# Designing a minibinder against a HEAT repeat domain-containing protein

The binder covered a mostly helical surface of the target, a HEAT repeat domain-containing protein, where nonpolar and aromatic patches lay among charged side chains.

Target sequence: MNGNGNNFSNWEGEAFEEMLFDYLDNGYLENIITFFEHEPEQIKLIPKMLADERLRVKVGAFAIIEELKVKNPVALQEIVPDIIKLLNSKEKNVRGDAAYALEIIGNKEARPALIEALTKEEDPQVKEFIEDALKSIQ

Starting binder, 67 residues: SKEELEAQKERLIKLYKRELRALKHSLKFAEESGDPEKVEEVLSVKPEIREKYQPEIAFYEYLIEKV

The two are predicted to dock like this:
């Protein structure tokens, strides 16, 4: 009986999220793209995927961002603030990945955050990614 | 139909290229870090991505040629 099972969805949300990330880690990119087409509110998970330690999860997230730029650019714009927050991550790889994701998305509203991040950034590789994003975003 | 087969092939090529671009970004990061273990990790994923896509693309190319 599923009519009033919305409390199950909150409890299962963490287990479901873990399953999605495991799917990406195992290379099931098309399955996750299809899921986001049917559940567009779940696109909010993409910033978490960018912050994941597993390389295949990050590779999948970038590919999904490119797909959404074509198929659902409005929903993609809604996650830009959460990706901007990743520019403040303690991990340089996450900061660099965030800058690259913002470059792919191309939202000019991210420029002020990228400029601020550049002034604070001390890692030369991350600086380069931020500068590349600023050159691409107008 | 031939149009449907071409569309499936092009979808696979598109996704393949997207994964390779993401991997190229990760490789640049790893190379500039100077950590050979991170470079090796990234390089180990490239054949996995290739084996995911190239056989399927070749199969669709074969089917298209037979139509």
């Amino acid at each position: 009986m599923n009519g009033n099972g919305n409390n199950f969805s909150n409890w299962e949300g963490e287990a479901f999220e873990e399953m999605l990330f495991d799917y990406l880690d195992n290379g099931y990119l098309e399955n996750i793209i299809t899921f986001f087409e049917h559940e567009p509110e779940q696109i909010k998970l993409i910033p978490k995927m960018l912050a994941d330690e597993r390389l295949r999860v990050k590779v999948g997230a970038f590919a999904i961002i490119e797909e959404l730029k074509v198929k659902n650019p409005v929903a993609l714009q809604e996650i830009v603030p959460d990706i901007i927050k990743l520019l403040n991550s303690k991990e340089k790889n996450v900061r660099g990945d965030a800058a690259y994701a913002l470059e792919i998305i191309g939202n000019k509203e991210a420029r002020p955050a990228l400029i601020e991040a550049l002034t604070k950034e001390e890692d030369p590789q991350v600086k380069e990614f931020i500068e590349d994003a600023l050159k691409s975003i107008q | 139909s031939k149009e449907e087969l071409e569309a499936q092939k092009e979808r696979l090529i598109k996704l393949y290229k997207r994964e390779l671009r993401a991997l190229k970004h990760s490789l640049k990061f790893a190379e500039e870090s100077g950590d050979p273990e991170k470079v090796e990790e990234v390089l180990s994923v490239k054949p996995e991505i290739r084996e995911k896509y190239q056989p399927e693309i070749a199969f669709y190319e074969y089917l298209i040629e037979k139509v």

The binder's first helix supplied most of the starting interface, while its second rested against target G27, L55 and R56. All structures and changes in binding described here came from computation, not experiment. Each mutant was made from the current lead, initially the starting design. Residues belong to the binder unless marked as the target's.

## 1. S33H and K38F

Together, S33H and K38F were predicted to be very harmful. S33 on the first helix had only grazed target K92 and Q125, and K38 on the second had grazed target N93. The mutant could not be placed reliably on the target. Two rings may have crowded this edge, although such faint contacts explained little.

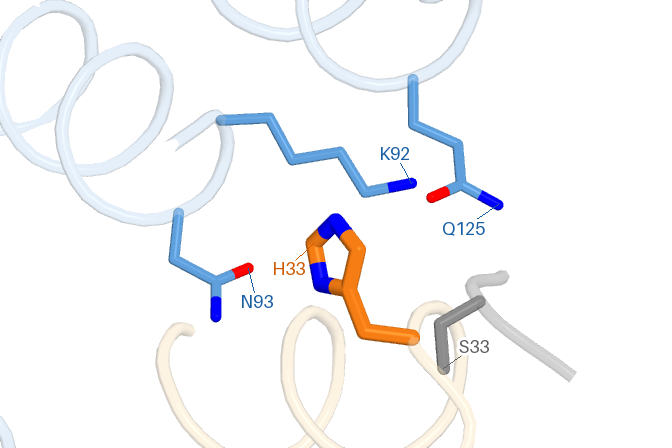
S33H beside target K92, N93 and Q125, with the old side chain gray, the new one orange and target residues blue. The close-ups each come from a single predicted structure, whose polar contacts are dashed; some don't hold up in repeat predictions, and the text doesn't count them.

## 2. L15K, V42Y and I49E

The modelled interaction got much weaker with L15K, V42Y and I49E. L15 had rested on target L29 and V42 on target L55, while I49 just reached target V59. No dependable binding mode emerged. Two charges and a bulky ring probably suited these nonpolar patches poorly, but their effects could not be separated.

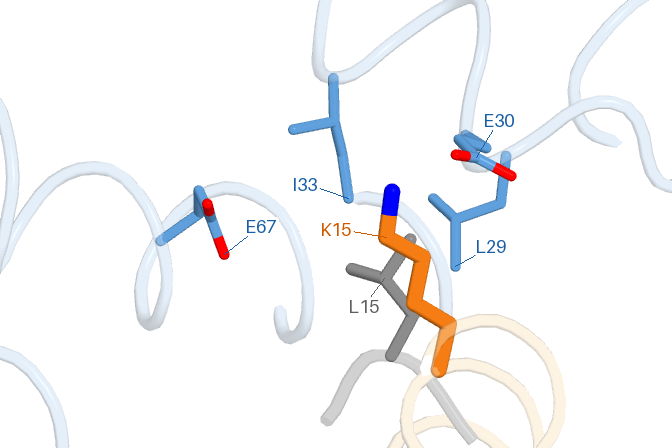
L15K with target L29, E30, I33 and E67.

## 3. E19M and F59E

Combining E19M with F59E was predicted to be harmful. E19 had lain against target L29 and V59, whereas F59, on the second helix, had no lasting target contact. The mutant's position was uncertain, so contacts offered no explanation. Replacing phenylalanine with a charge might have disturbed the binder's own fold.

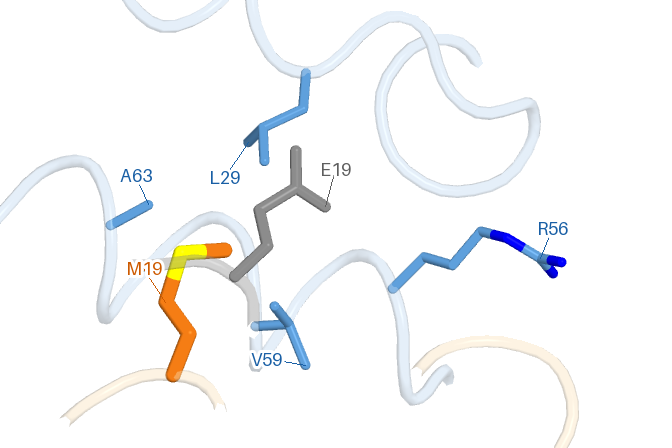
E19M near target L29, R56, V59 and A63.

## 4. R21K and L23R

R21K and L23R made the modelled interaction far weaker. On the first helix, R21 had formed a salt bridge with target E66, and L23 had brushed target L55 and V59. The new contacts could not be established. Lysine kept the charge but shortened the reach, and arginine at 23 may have been unwelcome beside two hydrophobic side chains.

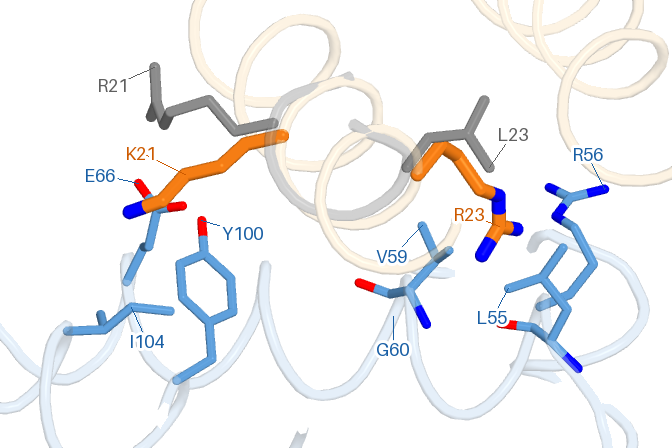
R21K and L23R overlaid on the current lead's pose, near target L55, V59, E66 and Y100.

## 5. R18L, E19S and E32Y

The mutant carrying R18L, E19S and E32Y had a weaker modelled interaction. R18 had lain across target A63, E66 and E67, pairing with both glutamates. E19 had touched target L29 and V59, and E32 had met target Q125 through packing and a backbone hydrogen bond. With three interface positions changed and no trustworthy complex, the cause stayed open.

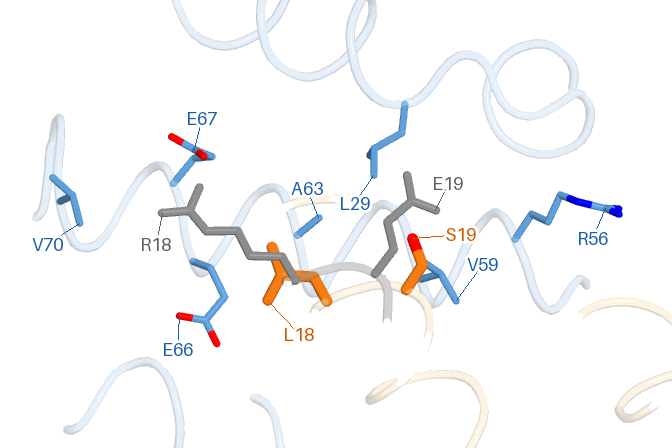
R18L and E19S among target L29, V59, A63, E66 and E67.

## 6. A22I and H25I

A22I with H25I was predicted to be strongly harmful. At the centre of the interface, A22 had fitted against target V59 and F62. H25 had nestled among target F62, Y100 and F129 and hydrogen-bonded to target D97. The mutant had no clear placement. Isoleucine may have been too large at 22, and at 25 its side chain could supply neither a flat ring nor a hydrogen bond.

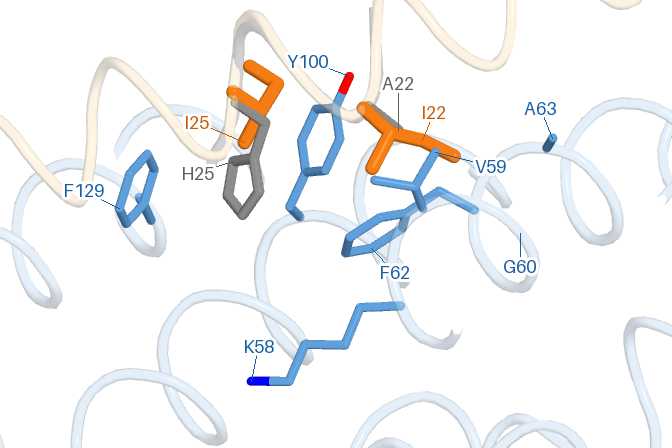
H25I and A22I superimposed on the current lead's pose, with target V59, F62, Y100 and F129.

## 7. K28E

K28E alone left the modelled interaction much weaker. The lysine had formed salt bridges with target E128 and D132 and leaned on target F129. Although the mutant's contacts were unresolved, the likely explanation was that charge reversal turned attraction to this acidic patch into repulsion.

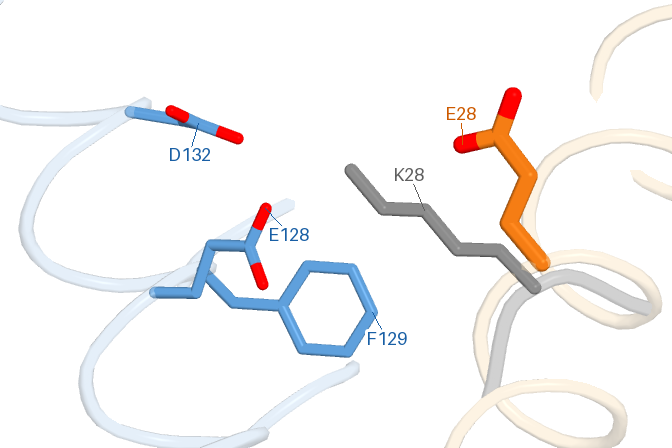
K28E beside target E128, F129 and D132.

## 8. R18E, F29E and V42M

As a set, R18E, F29E and V42M were predicted to be very harmful. F29 had filled a site lined by target K92, N93, G96, Q125, V126 and F129. R18 had paired with target E66 and E67, and V42 had touched target L55. No convincing arrangement was found for the mutant. Losing the ring and bringing an acid toward two glutamates were both plausible causes.

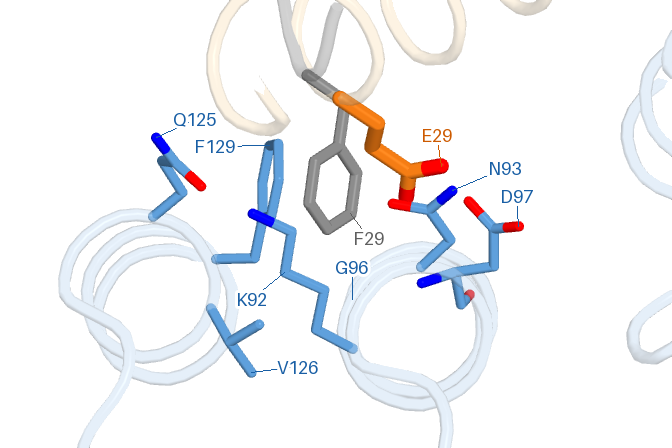
F29E laid onto the current lead's pose, among target K92, N93, G96, Q125, V126 and F129.

## 9. L15Y and V42L

With L15Y and V42L, the modelled interaction got far weaker. The original side chains had met target L29 and L55, respectively, and where their replacements sat was uncertain. Both substitutions added bulk without charge, suggesting that at least one site was sensitive to shape.

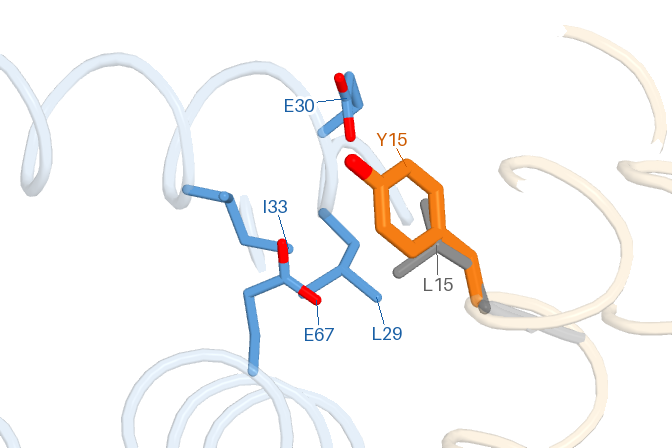
L15Y overlaid on the current lead's pose, near target L29, E30, I33 and E67.

## 10. A22V and Y53L

A22V and Y53L were jointly predicted to be highly harmful. A22 had sat against target V59 and F62, while Y53 on the second helix had only skimmed target L29. The mutant could not be positioned with confidence. As with isoleucine, a branched side chain may not have fitted at 22, though neither was tried alone.

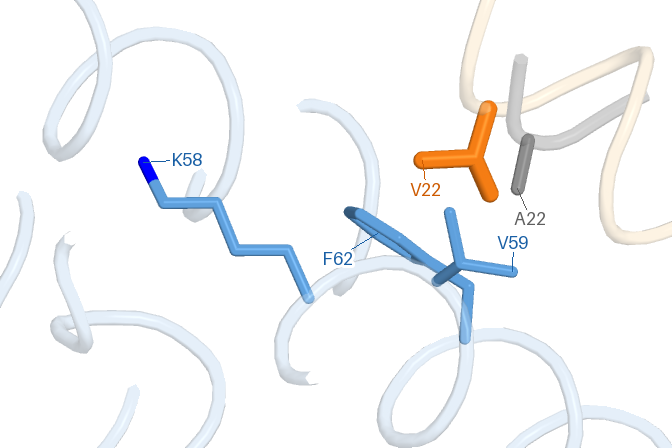
A22V with target K58, V59 and F62.

## 11. R11Y, S44E and E56K

The modelled interaction got much stronger with R11Y, S44E and E56K, and this mutant became the current lead. R11 had formed a salt bridge with target E30, whereas Y11 only brushed target E30, I33, E67 and K71. Position 56, previously without a steady partner, now bridged to target E30 from the second helix. Position 44 stayed clear of the target.

Elsewhere, L15 gained packing against target I33 and L23 against target V59, and S33 hydrogen-bonded to target K92. K52 also no longer sat near the like charge of target R56. Moving the salt bridge between helices may have seated the binder better, but no single substitution could be credited.

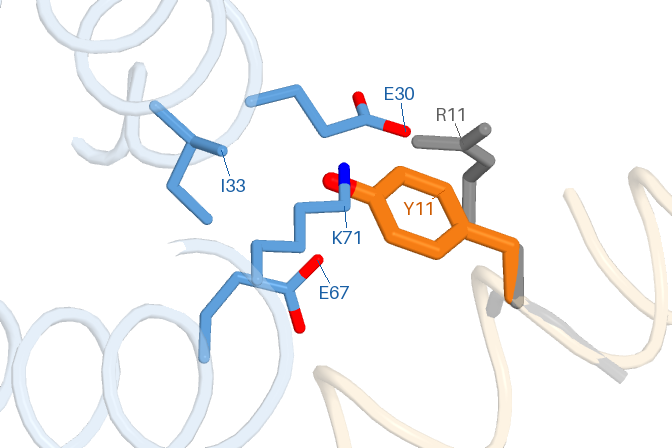
R11Y near target E30, I33, E67 and K71.

## 12. R18Y and S33H

Adding R18Y and S33H was predicted to be very harmful. In the current lead, R18 had lain along target A63, E66 and E67, with a salt bridge to the last, and S33 had hydrogen-bonded to target K92. The mutant had no reliable bound position. Both mutants containing S33H fared badly, hinting at limited room there, although a rigid ring at 18 could also have interfered.

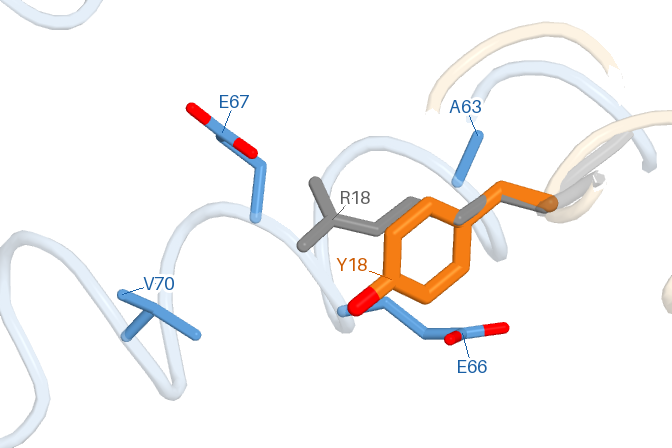
R18Y superimposed on the current lead's pose, with target A63, E66, E67 and V70.

## 13. R21Q and F29M

R21Q and F29M gave a much weaker modelled interaction. Q21 lost the salt bridge to target E66 and merely grazed target Y100. M29 kept contact with target N93, G96 and F129 but not with target K92, Q125 or V126. The L23 contact with target V59 and the S33 bond to target K92 also disappeared. Methionine seemed to fill the site less fully than phenylalanine, and the missing charge may have added to the cost.

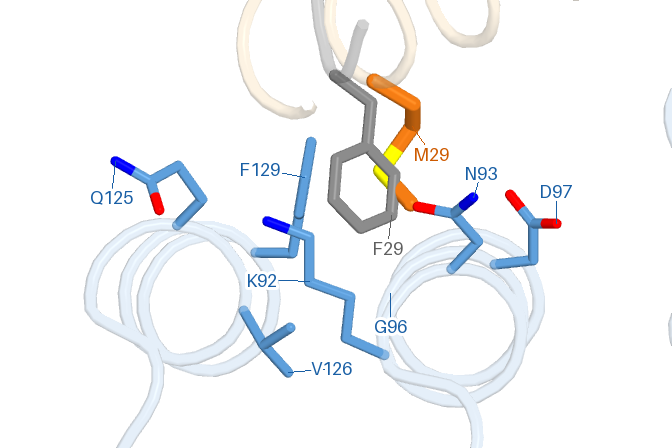
F29M among target K92, N93, G96, Q125, V126 and F129.

## 14. K17E and K52E

The pair K17E and K52E was predicted to be helpful, and both were carried forward. Position 17 had no stable target contact before or after. Position 52 exchanged a hydrogen bond to the backbone of target G27 for a salt bridge with target R56.

That arginine also gained a bridge from E19 and packing from I49, while losing its bridge from E48. Y11 settled against target E30 as K56 lost its pairing there. Better charge matching around target R56 was a plausible cause, though K52E was not tested alone.

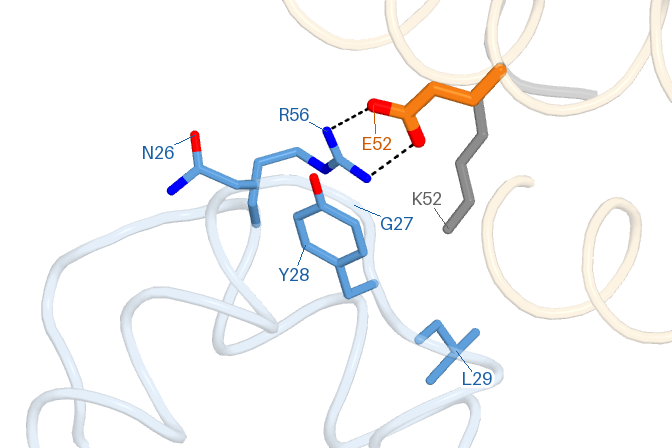
K52E beside target N26, G27, Y28, L29 and R56.

## 15. K14R

K14R made the modelled interaction stronger and joined the current lead. Both lysine and arginine formed a salt bridge with target E67, and arginine also came near the positive target K71. Its broader charged group may have engaged the glutamate better, but the contacts alone did not explain the gain.

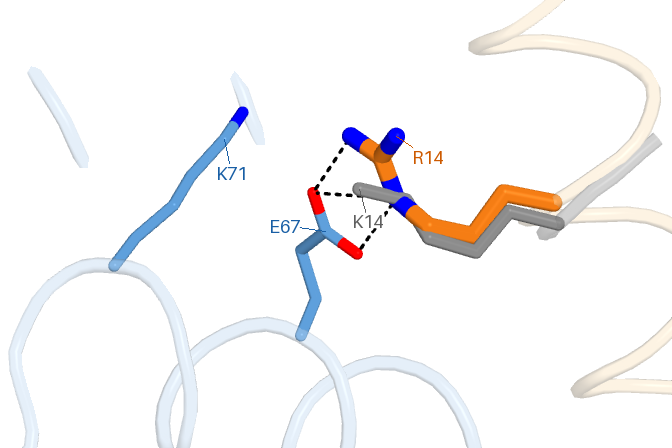
K14R with target E67 and K71.

## 16. R18A and E19M

R18A together with E19M was predicted to be helpful, and both were kept. A18 still touched target A63 and E66 but gave up the salt bridges to target E66 and E67. M19 stayed against target L29 and V59, without the bridge to target R56.

Y11 and L15 shifted their packing from target E30 to target E67, Q8 lost a hydrogen bond to target E30, and E48 paired with target R56 again. Methionine plausibly suited the nonpolar patch, while alanine may have made room for its neighbours. E19M had also appeared in the third mutant, so its predicted value could not be judged apart from its companions.

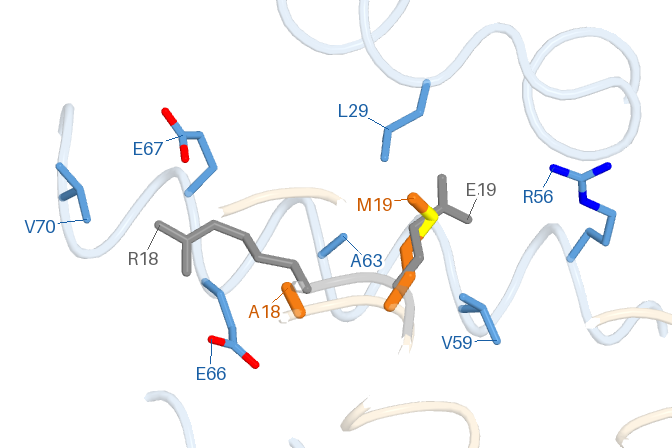
R18A and E19M among target L29, R56, V59, A63, E66 and E67.

## The final design and what the target favored

The sixteenth mutant was the best overall, with a far stronger modelled interaction than the start. It carried R11Y, K14R, K17E, R18A, E19M, S44E, K52E and E56K.

Final sequence: SKEELEAQKEYLIRLYEAMLRALKHSLKFAEESGDPEKVEEVLEVKPEIREEYQPKIAFYEYLIEKV

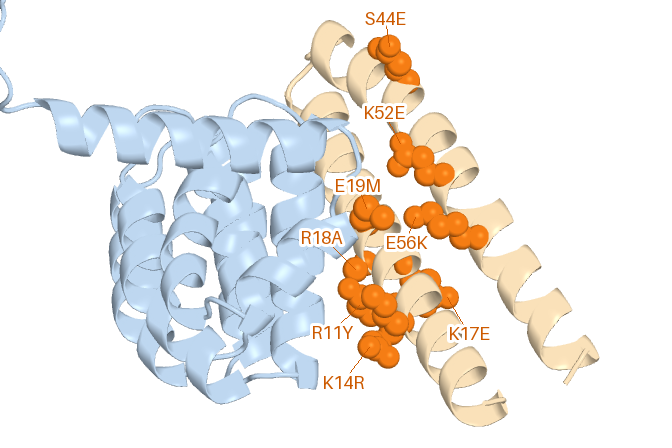
The final complex, with the target pale blue, the binder pale orange and side chains that differ from the start as orange spheres.

The predictions favored a closely fitted, largely nonpolar face on the first helix. L15, M19, A22 and L23 covered target L29, I33, L55, V59 and F62, with a small A18 against target A63. Rings suited the next stretch: H25 combined aromatic packing with a hydrogen bond to target D97, and F29 filled the site around target G96. A small polar S33 reached target K92. On the second helix, compact V42 and V45 met target L55.

Around this core, the predictions favored complementary charges: positive side chains at 14, 21, 28 and 56 for target E67, E66, E128 and E30, respectively, and acids at 48 and 52 for target R56. Not every salt bridge was needed, as positions 18 and 19 showed.

The clearest thing to avoid was an acid at 28. Less certainly, because the substitutions came in groups, the predictions also disfavored extra bulk at 15, 22, 33 and 42, charges at 15 and 23, and replacing R21, H25 or F29.